Client: The target is an SMI1/KNR4 family protein from Kineosporia. The site mixes acidic side chains with aromatic and aliphatic ones, so how does a nanobody cover the greasy parts without leaving the charges unpaired?

The target sequence: MPDQQPLTVEEWQAFLTEFSRRVLTSPEQTVDRFDPTTELGFVTVPRFSPEVLEKSWLGSDPCSESDIAAAEARLGRALPSRFRNFYLVSNGWTDAGRYGEDVWPIEKIDWLRNADPELVEVWLEVYDEDEATILKTSLLIGYADGGAGDYWLLKPPSTDTDSEWTAYQWGPGSAGDPEPYENFAVLMSEYFDEVVVEG

The starting nanobody: QVQLVETGGGLVQAGGSLRLSCATSGFISNILVSGWYRQAPGKERELVASIMFNGRIKYADSVKGRFTISRDNAKNTISLEMNSLKPDDTAVYYCNILQHGLRSKQNWGQGTQVTVSS

Co-folded model of the target and the binder:
């Protein structure tokens, strides 16, 4: 059984292989897509491309160590082990979360304050300082552009350690605080655990 | 092309009332926060009141209990009812809408002058 909190490259490979198998064989093989030209306003289409089904893989090619080093230089900070080792297996992931959240390629991830500065600016003014601090100091690693609008965030610890970063799932339009997860692997495990297989 | 237009500013005596209104022209979607800001001469612009799409409201301490923000989604308007006005409320008042997207964007009005005479 793959580890639900993968750390090593080998553990990530096993976890993501099973993740792909669960999602690709789940009962939900179609999605509704907005289409204003139809009577109902949407059209039902296959959820997965033929290429994804043939590969049995929701990710892409792995990053090299130099790809990770370049990203760390750009971000100004070393990435935590569970998160960086994920990229050594796959440079991003589709359908990582229940609402269609993706984990972005390493070239695309950035601090939320850089990726969406006006959101952060307004949140500092309209929310309590504690909530705003999470948004001000977190790395944006993924995004669901569907109706939920959820951000996946990783907040480094206030002390400079090799410890894992707290992960958050947060919709800008939600009434609630960012929902914390112990680390990136735990966040990835949420949908993995939810997807019931065997069909 | 979204345009925000403020109305309702003017000159009023201390203790008086004004109602500001902000109308949008054109289509705007995915509004996360609507608000009123103000800027007095020589001061930084400050939040006066905000209302989120879910109805959560925040007021600056200096206006709490005197000002009321409201939003009419059917008319695409945001209003600020200002009561018990003080000379310190003299400022240019700006409507602001934060629109969510891949990169969220604030949309600002041109501003309307509110002057409170002693």
């Amino acid at each position: 059984m793959p580890d639900q909190q993968p750390l090593t490259v080998e553990e990530w490979q096993a976890f993501l292989t099973e993740f792909s198998r669960r999602v690709l064989t789940s009962p939900e093989q179609t999605v509704d897509r907005f289409d204003p030209t139809t009577e109902l306003g949407f059209v039902t289409v296959p959820r997965f491309s033929p290429e994804v089904l043939e590969k049995s893989w929701l990710g892409s090619d792995p990053c090299s160590e130099s790809d990770i080093a370049a990203a760390e230089a750009r971000l100004g900070r070393a990435l935590p082990s569970r998160f960086r080792n994920f990229y050594l297996v796959s440079n991003g992931w589709t359908d990582a979360g229940r609402y269609g959240e993706d984990v972005w390629p390493i070239e695309k991830i950035d601090w939320l304050r850089n990726a969406d500065p006006e959101l952060v600016e307004v949140w500092l003014e309209v929310y309590d300082e504690d909530e705003a601090t999470i948004l001000k100091t977190s790395l944006l690693i993924g995004y669901a552009d569907g109706g939920a609008g959820d951000y996946w965030l990783l907040k480094p610890p206030s002390t400079d350690t090799d410890s894992e970063w707290t992960a958050y799932q947060w919709g800008p339009g939600s009434a609630g605080d960012p929902e914390p997860y112990e680390n990136f692997a735990v966040l990835m495990s949420e949908y993995f655990d939810e997807v019931v297989v065997e069909g | 092309q979204v345009q925000l237009v403020e109305t309702g500013g003017g000159l009023v005596q201390a203790g008086g009332s004004l109602r500001l209104s902000c109308a949008t022209s054109g289509f705007i979607s995915n509004i996360l926060v609507s608000g009123w800001y103000r800027q007095a001469p020589g001061k930084e612009r400050e939040l006066v009141a905000s209302i989120m799409f879910n109805g959560r409201i925040k007021y600056a301490d200096s206006v709490k209990g005197r000002f009321t923000i409201s939003r009419d989604n059917a008319k695409n308007t945001i209003s600020l009812e200002m009561n018990s006005l003080k000379p310190d409320d003299t400022a240019v008042y700006y409507c602001n809408i934060l629109q969510h997207g891949l990169r969220s964007k604030q949309n600002w009005g041109q501003g309307t002058q509110v002057t409170v005479s002693s």

Consultant: We can take that substitution by substitution. All structures and changes in binding here are computed, not measured. Numbering runs sequentially along each chain, with no antibody scheme. Residues we mention above 110 are the target's, and lower ones are the binder's unless stated otherwise.

Client: Take p.Leu102Val/p.Lys105His in CDR3. Leu102 rests against Tyr143, and Lys105 grazes Glu118.

Consultant: The pair is predicted to be neutral, so we keep the starting design. Val102 has no stable partner and His105 still grazes Glu118, suggesting that neither position contributes much in this setting.

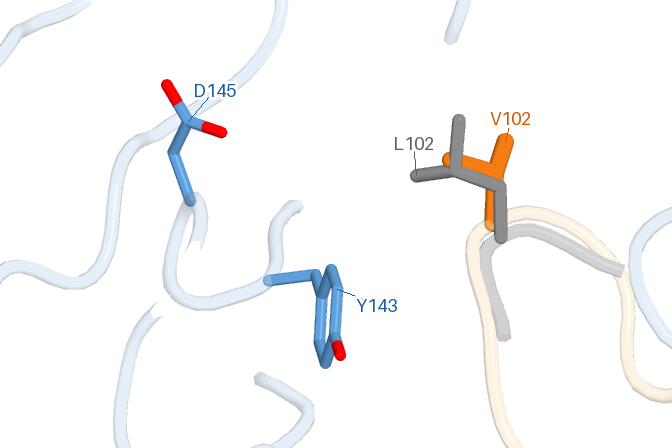
The p.Leu102Val substitution near target Tyr143 and Asp145, with the old side chain gray, the new one orange and target residues blue. Throughout, dashed lines are the polar contacts of just the one model drawn; only those that persist from model to model count as bonds in the text.

Client: What about p.Met52Ser/p.Lys58Ile in CDR2? Met52 lies against Trp123 and Tyr127, while Lys58 hydrogen-bonds to the Glu125 backbone and touches Val126.

Consultant: That mutant scores below the start, and its placement is uncertain. Isoleucine cannot make lysine's side-chain hydrogen bond, and serine covers less aromatic surface. Either could matter.

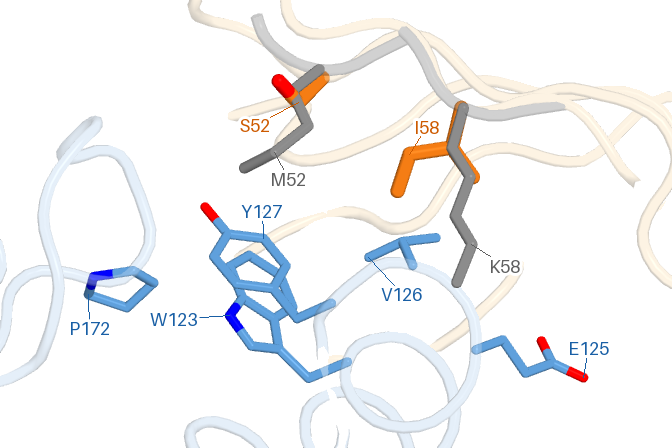
The p.Met52Ser/p.Lys58Ile mutant laid onto the earlier pose, by target Trp123, Glu125, Val126 and Tyr127.

Client: And p.Arg103Ser/p.Ser104Tyr? Arg103 contacts Pro117. Ser104 touches Leu119 and hydrogen-bonds to Asp116 through both backbone and side chain.

Consultant: It is a poorer predicted binder, with no reliable pose. Tyrosine probably holds its hydroxyl too far out to replace serine's, although position 103 may share the blame.

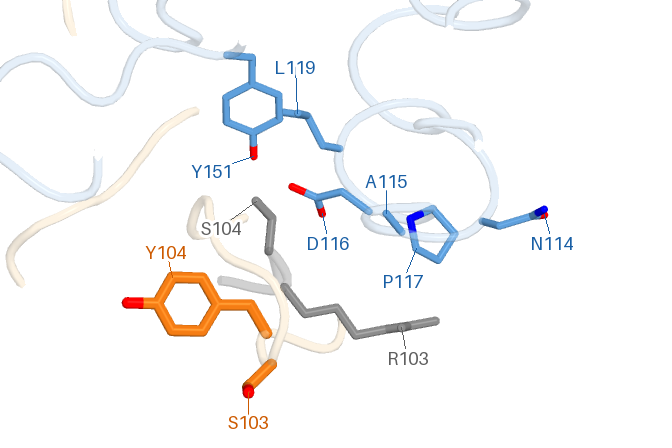
The p.Arg103Ser/p.Ser104Tyr mutant laid onto the earlier pose, near target Asp116, Pro117 and Leu119.

Client: In p.Phe53Ser/p.Asn54Ala, the old CDR2 residues sit against a target loop, Phe53 at Gly173 and Asn54 at Ala175.

Consultant: This is predicted to be strongly beneficial and becomes the best design so far. Ser53 only brushes Gly173, and Ala54 still meets Ala175. The contacts don't explain the gain, though smaller side chains may let the loops settle together.

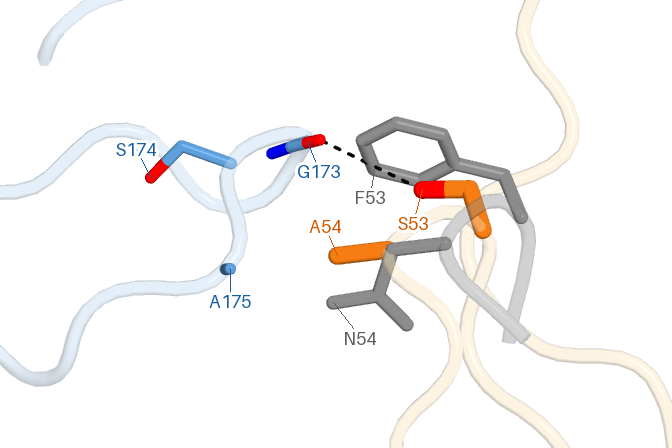
The p.Phe53Ser/p.Asn54Ala substitutions beside target Gly173, Ser174 and Ala175.

Client: Then p.Leu32Val/p.Arg56Asn/p.Leu98Tyr? Leu32 in CDR1 contacts Trp123 and Pro172. Arg56 lies on Tyr127 and pairs with Asp177. Leu98 in CDR3 covers Glu118, Leu119, Val122 and Trp123.

Consultant: It scores far below the best design so far and cannot be placed with confidence. Reshaping the hydrophobic center while removing a salt bridge offers several possible causes.

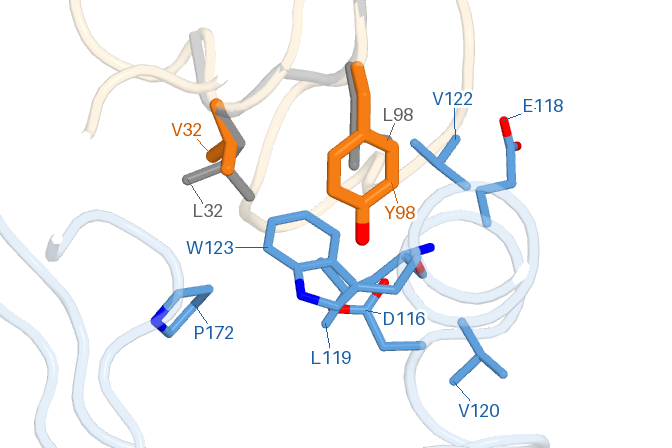
The p.Leu32Val and p.Leu98Tyr substitutions laid onto the earlier pose, around target Leu119, Val122, Trp123 and Pro172.

Client: How about p.Ala54Asn/p.Arg103Pro/p.Gln106Arg? Ala54 meets Ala175, and Arg103 meets Pro117. Gln106 hydrogen-bonds to Glu118 and Glu121 and touches Val122.

Consultant: This is a better predicted binder, and all three substitutions carry forward. Arg106 keeps the backbone bond to Glu118 and forms salt bridges with Glu121 and Glu125, plausibly suiting this acidic helix. Pro103 and the restored Asn54 make only light contacts, while His100 gains a hydrogen bond to Tyr151. The credit can't be divided.

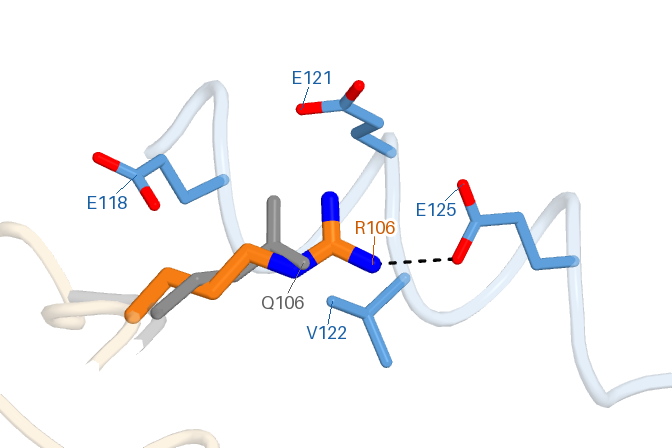
The p.Gln106Arg substitution facing target Glu118, Glu121, Val122 and Glu125.

Client: Consider p.Ser50Tyr/p.Pro103Arg. Ser50 in CDR2 just reaches Val126, and Pro103 skims Ala115 and Asp116.

Consultant: The prediction is strongly deleterious, with no dependable pose. Tyrosine may crowd the target helix, or losing proline may loosen CDR3.

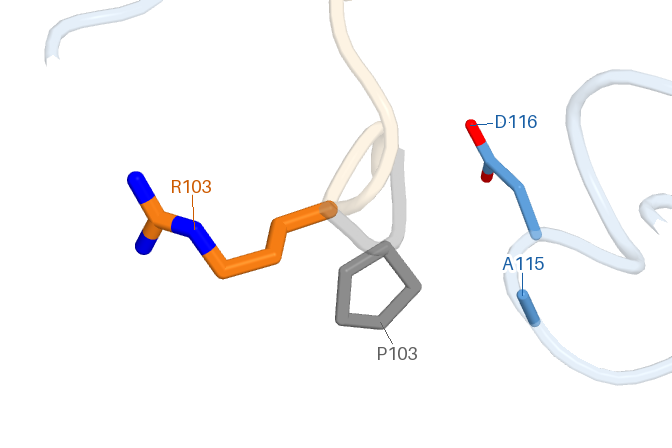
The p.Pro103Arg substitution laid onto the earlier pose, near target Ala115 and Asp116.

Client: And p.Ser50Arg/p.Met52Leu/p.Pro103Arg, which alters those same light contacts plus Met52 on Trp123 and Tyr127?

Consultant: It scores far below the best design so far, again without a settled pose. Both mutants enlarge position 50 and remove the proline, so those explanations stay entangled.

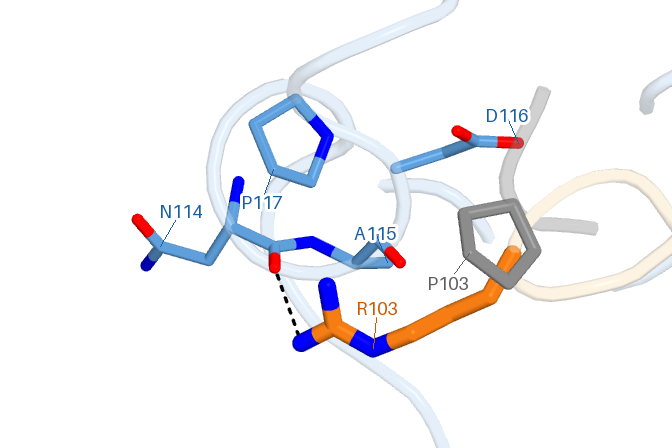
The p.Pro103Arg substitution beside target Asn114, Ala115, Asp116 and Pro117.

Client: What of p.Val33Trp/p.Ser50Arg/p.Ser104Leu? Val33 in CDR1 sits against Val122 and Trp123, Ser50 is by Val126, and Ser104 bonds to Asp116.

Consultant: A much poorer predicted binder, and its position is unclear. Every side chain grows, possibly beyond the available room, and leucine has no hydroxyl for Asp116.

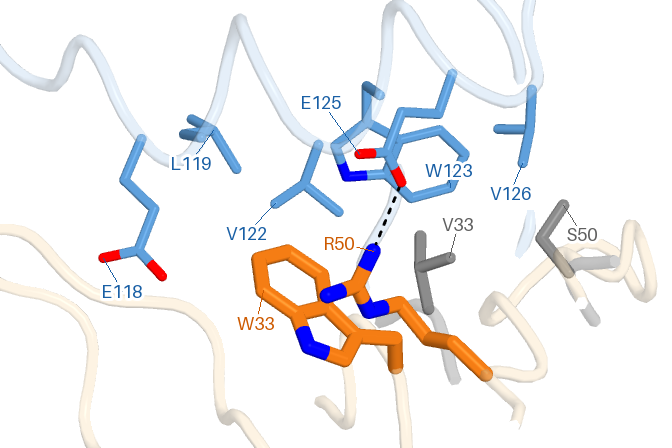
The p.Val33Trp and p.Ser50Arg substitutions near target Val122, Trp123 and Val126.

Client: Suppose p.Ser104Asn comes alone, replacing the serine that holds Asp116 by backbone and side chain.

Consultant: That is predicted to be strongly deleterious. Asn104 keeps a side-chain bond to Asp116, but the backbone bond goes, and framework Tyr37 loses its bond to Glu125. Even a modestly larger polar residue seems to shift the binder, which fits the earlier results with tyrosine and leucine here.

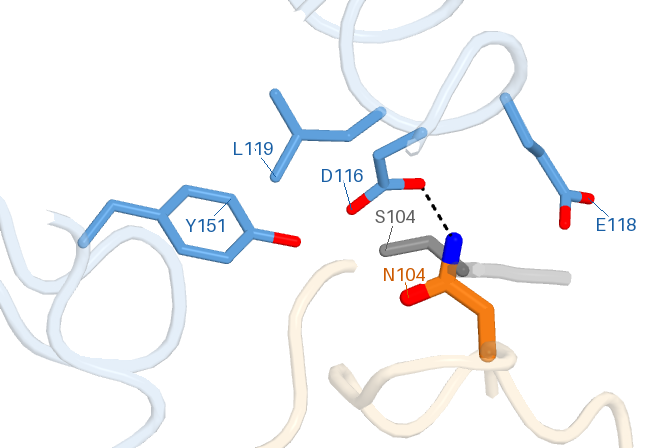
The p.Ser104Asn substitution near target Asp116, Glu118 and Leu119.

Client: Now p.Pro103Asn/p.Arg106Gln. Pro103 skims Ala115 and Asp116, and Arg106 pairs with Glu121 and Glu125.

Consultant: The mutant scores well below the best design so far. Gln106 retains the Glu118 backbone bond but forms no salt bridges, Asn103 grazes Asp116, and Leu98 slips off Glu118 and Trp123. Lost charge pairing is a likely cause, but the proline leaves too.

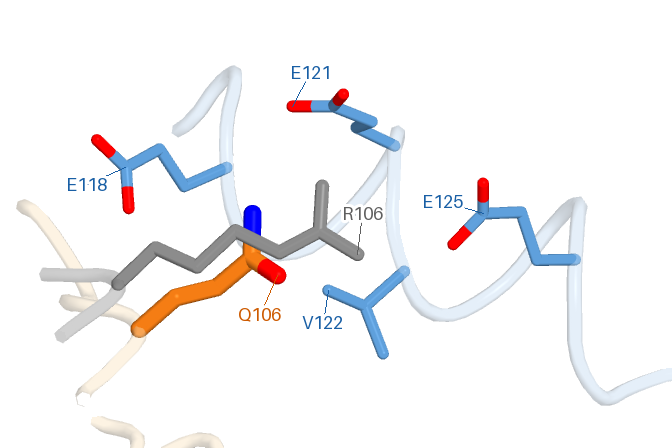
The p.Arg106Gln substitution facing target Glu118, Glu121 and Glu125.

Client: With p.Leu32Arg/p.Ser50Gly, we change the leucine on Trp123 and Pro172 and the serine by Val126.

Consultant: Predicted binding is far poorer. Arg32 contacts Trp170 and Pro172, and Gly50 has no lasting partner. Leu98 also leaves Trp123, and the hydrogen bonds from Lys58 and His100 vanish. A charge beside the tryptophan may unsettle the hydrophobic center.

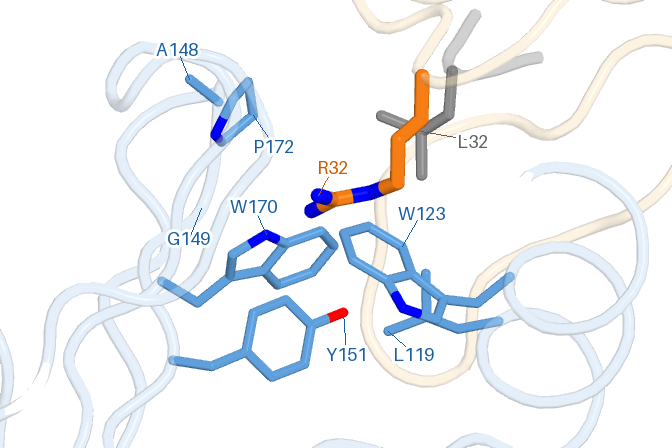
The p.Leu32Arg substitution among target Trp123, Trp170 and Pro172.

Client: And p.Leu32Arg/p.Gly101Pro/p.Ser104Phe? Alongside Leu32 on Trp123 and Ser104 on Asp116, it changes a glycine that brushes Asp116 and Tyr151.

Consultant: The combination is predicted to be strongly deleterious and yields no trustworthy pose. Phenylalanine lacks serine's hydroxyl, arginine replaces a hydrophobic contact, and proline restricts the backbone, so no single cause stands out.

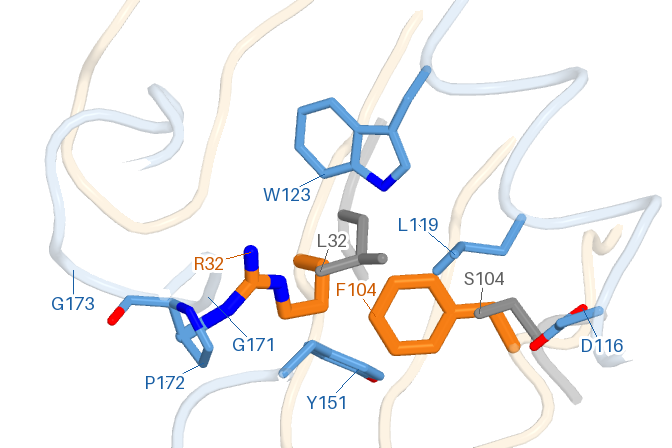
The p.Leu32Arg and p.Ser104Phe substitutions near target Asp116, Trp123 and Pro172.

Client: What does p.Leu102Met do? Leu102 now nestles against the target's Trp104, Asp116 and Leu140.

Consultant: It is predicted to be neutral, and the leucine stays. Met102 contacts Leu140, Tyr143 and Tyr151, apparently trading one set of hydrophobic contacts for a comparable one.

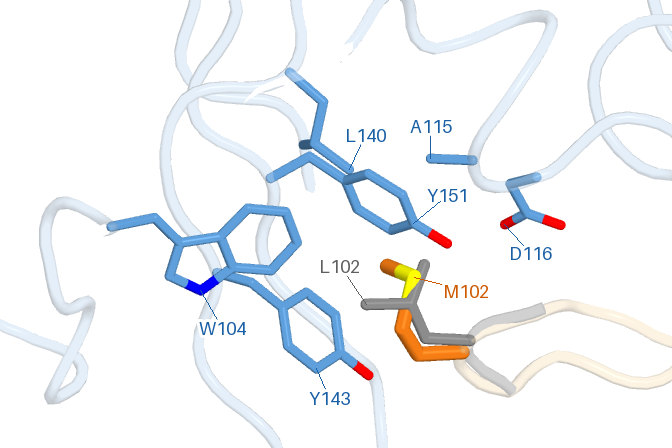
The p.Leu102Met substitution among target Trp104, Leu140, Tyr143 and Tyr151.

Client: Take p.Leu32Arg/p.Arg56Lys. Leu32 covers Trp123 and Pro172, while Arg56 lies on Tyr127 and pairs with Glu131 and Asp177.

Consultant: This scores below the best design so far. Arg32 hydrogen-bonds to Tyr151, His100 loses its own bond there, and Leu98 leaves Trp123. Lys56 stays on Tyr127 without the salt bridges, so preserving the charge may not preserve the geometry. Either substitution could be responsible.

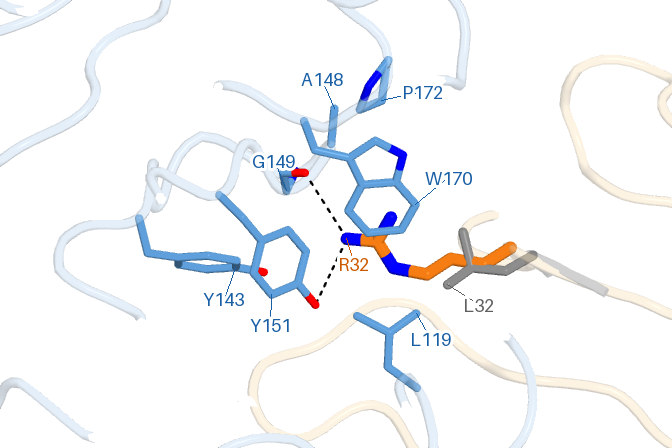
The p.Leu32Arg substitution near target Tyr151, Trp170 and Pro172.

Client: What about p.Leu102Val alone, replacing the leucine against the target's Trp104, Asp116 and Leu140?

Consultant: Here it gives a much poorer predicted binder. Val102 touches only Tyr143 and is probably too short to reach the other partners. In the starting design, leucine itself touches only Tyr143, which may explain why the earlier mutant with valine is neutral.

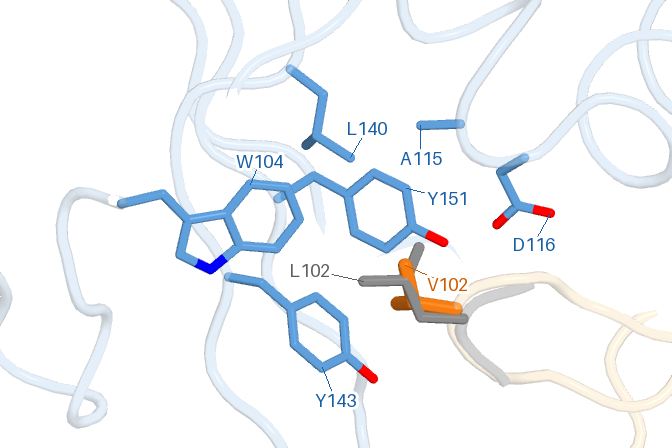
The p.Leu102Val substitution near target Trp104, Leu140 and Tyr143.

Client: And p.Ser50Leu/p.Arg56Thr/p.Arg106Tyr? Ser50 grazes Val126, Arg56 pairs with Glu131 and Asp177, and Arg106 pairs with Glu121 and Glu125.

Consultant: It scores far below the best design so far. Leu50 still only grazes Val126, Thr56 touches Val126, and Tyr106 rests on Glu118. Lys58 gains a salt bridge to Glu125, but Tyr37 loses that partner. Removing both arginines likely leaves too many carboxylates unpaired.

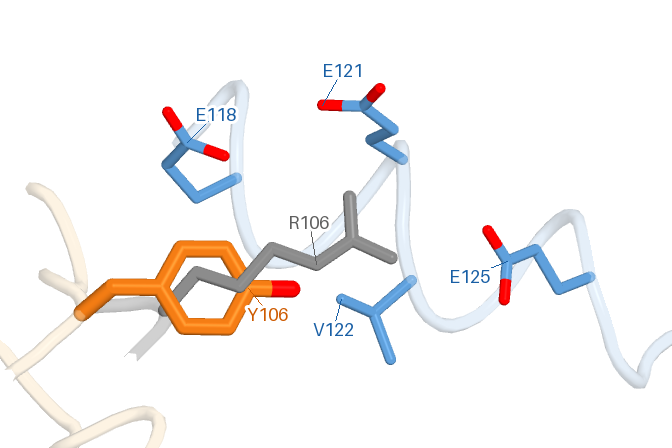
The p.Arg106Tyr substitution facing target Glu118, Glu121 and Glu125.

Client: How does p.Met52Asp fare, given that Met52 lies against Trp123 and Tyr127?

Consultant: It is predicted to be beneficial and is kept. Asp52 gives up Trp123 but hydrogen-bonds to Tyr127. Asn54 gains a bond to the Gly173 backbone, and Leu102 adds Tyr143. A well-placed acceptor seems to serve here better than methionine's bulk, even on an acidic target. The earlier serine and leucine come with other substitutions, so they are not clean comparisons.

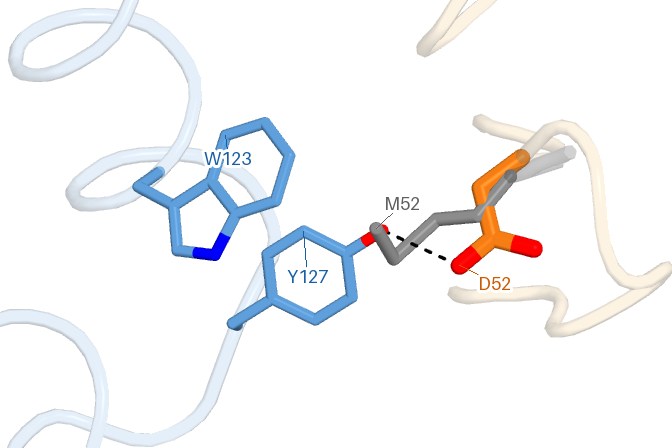
The p.Met52Asp substitution beside target Trp123 and Tyr127.

Client: Which design comes out best overall?

Consultant: That last one, p.Met52Asp/p.Phe53Ser/p.Arg103Pro/p.Gln106Arg relative to the start. It is a far better predicted binder, with a confidently modelled interface.

Its sequence: QVQLVETGGGLVQAGGSLRLSCATSGFISNILVSGWYRQAPGKERELVASIDSNGRIKYADSVKGRFTISRDNAKNTISLEMNSLKPDDTAVYYCNILQHGLPSKRNWGQGTQVTVSS

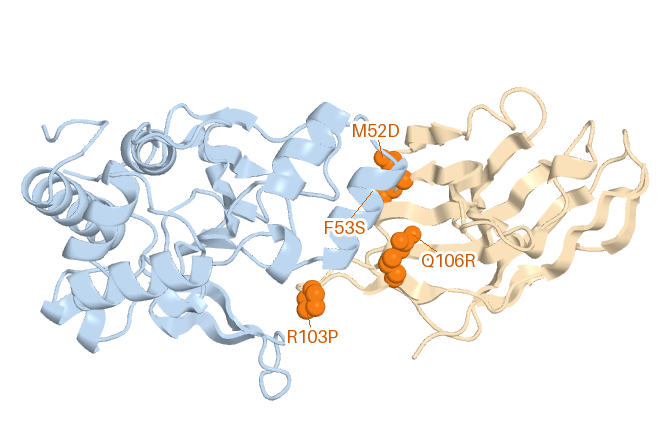
The final complex, with the target pale blue, the binder pale orange and side chains that differ from the start as orange spheres.

Client: So what does this target want from a binder?

Consultant: The predictions favor a compact hydrophobic center with well-placed polar partners around it. Leu32, Val33 and Leu98 cover the patch around Val122 and Trp123. Position 102 needs a hydrophobic side chain long enough to reach Leu140, such as leucine or methionine.

Around that center, the favored design has Arg106 pairing with Glu121 and Glu125, Arg56 pairing with Glu131, and a small Ser104 holding Asp116. Asp52 bonds to Tyr127, His100 to Tyr151, Tyr37 and Lys58 to Glu125, and Asn54 to the backbone of Gly173 and Ser174. Ser53 and Pro103 belong to the favored combination, though neither is tested alone.

The clearest predicted penalties come from enlarging Ser104 or shortening Leu102 once it reaches Leu140. On the weaker evidence of combined substitutions, also avoid charge at 32, bulk at 33, 50 or 98, and losing the arginines at 56 and 106.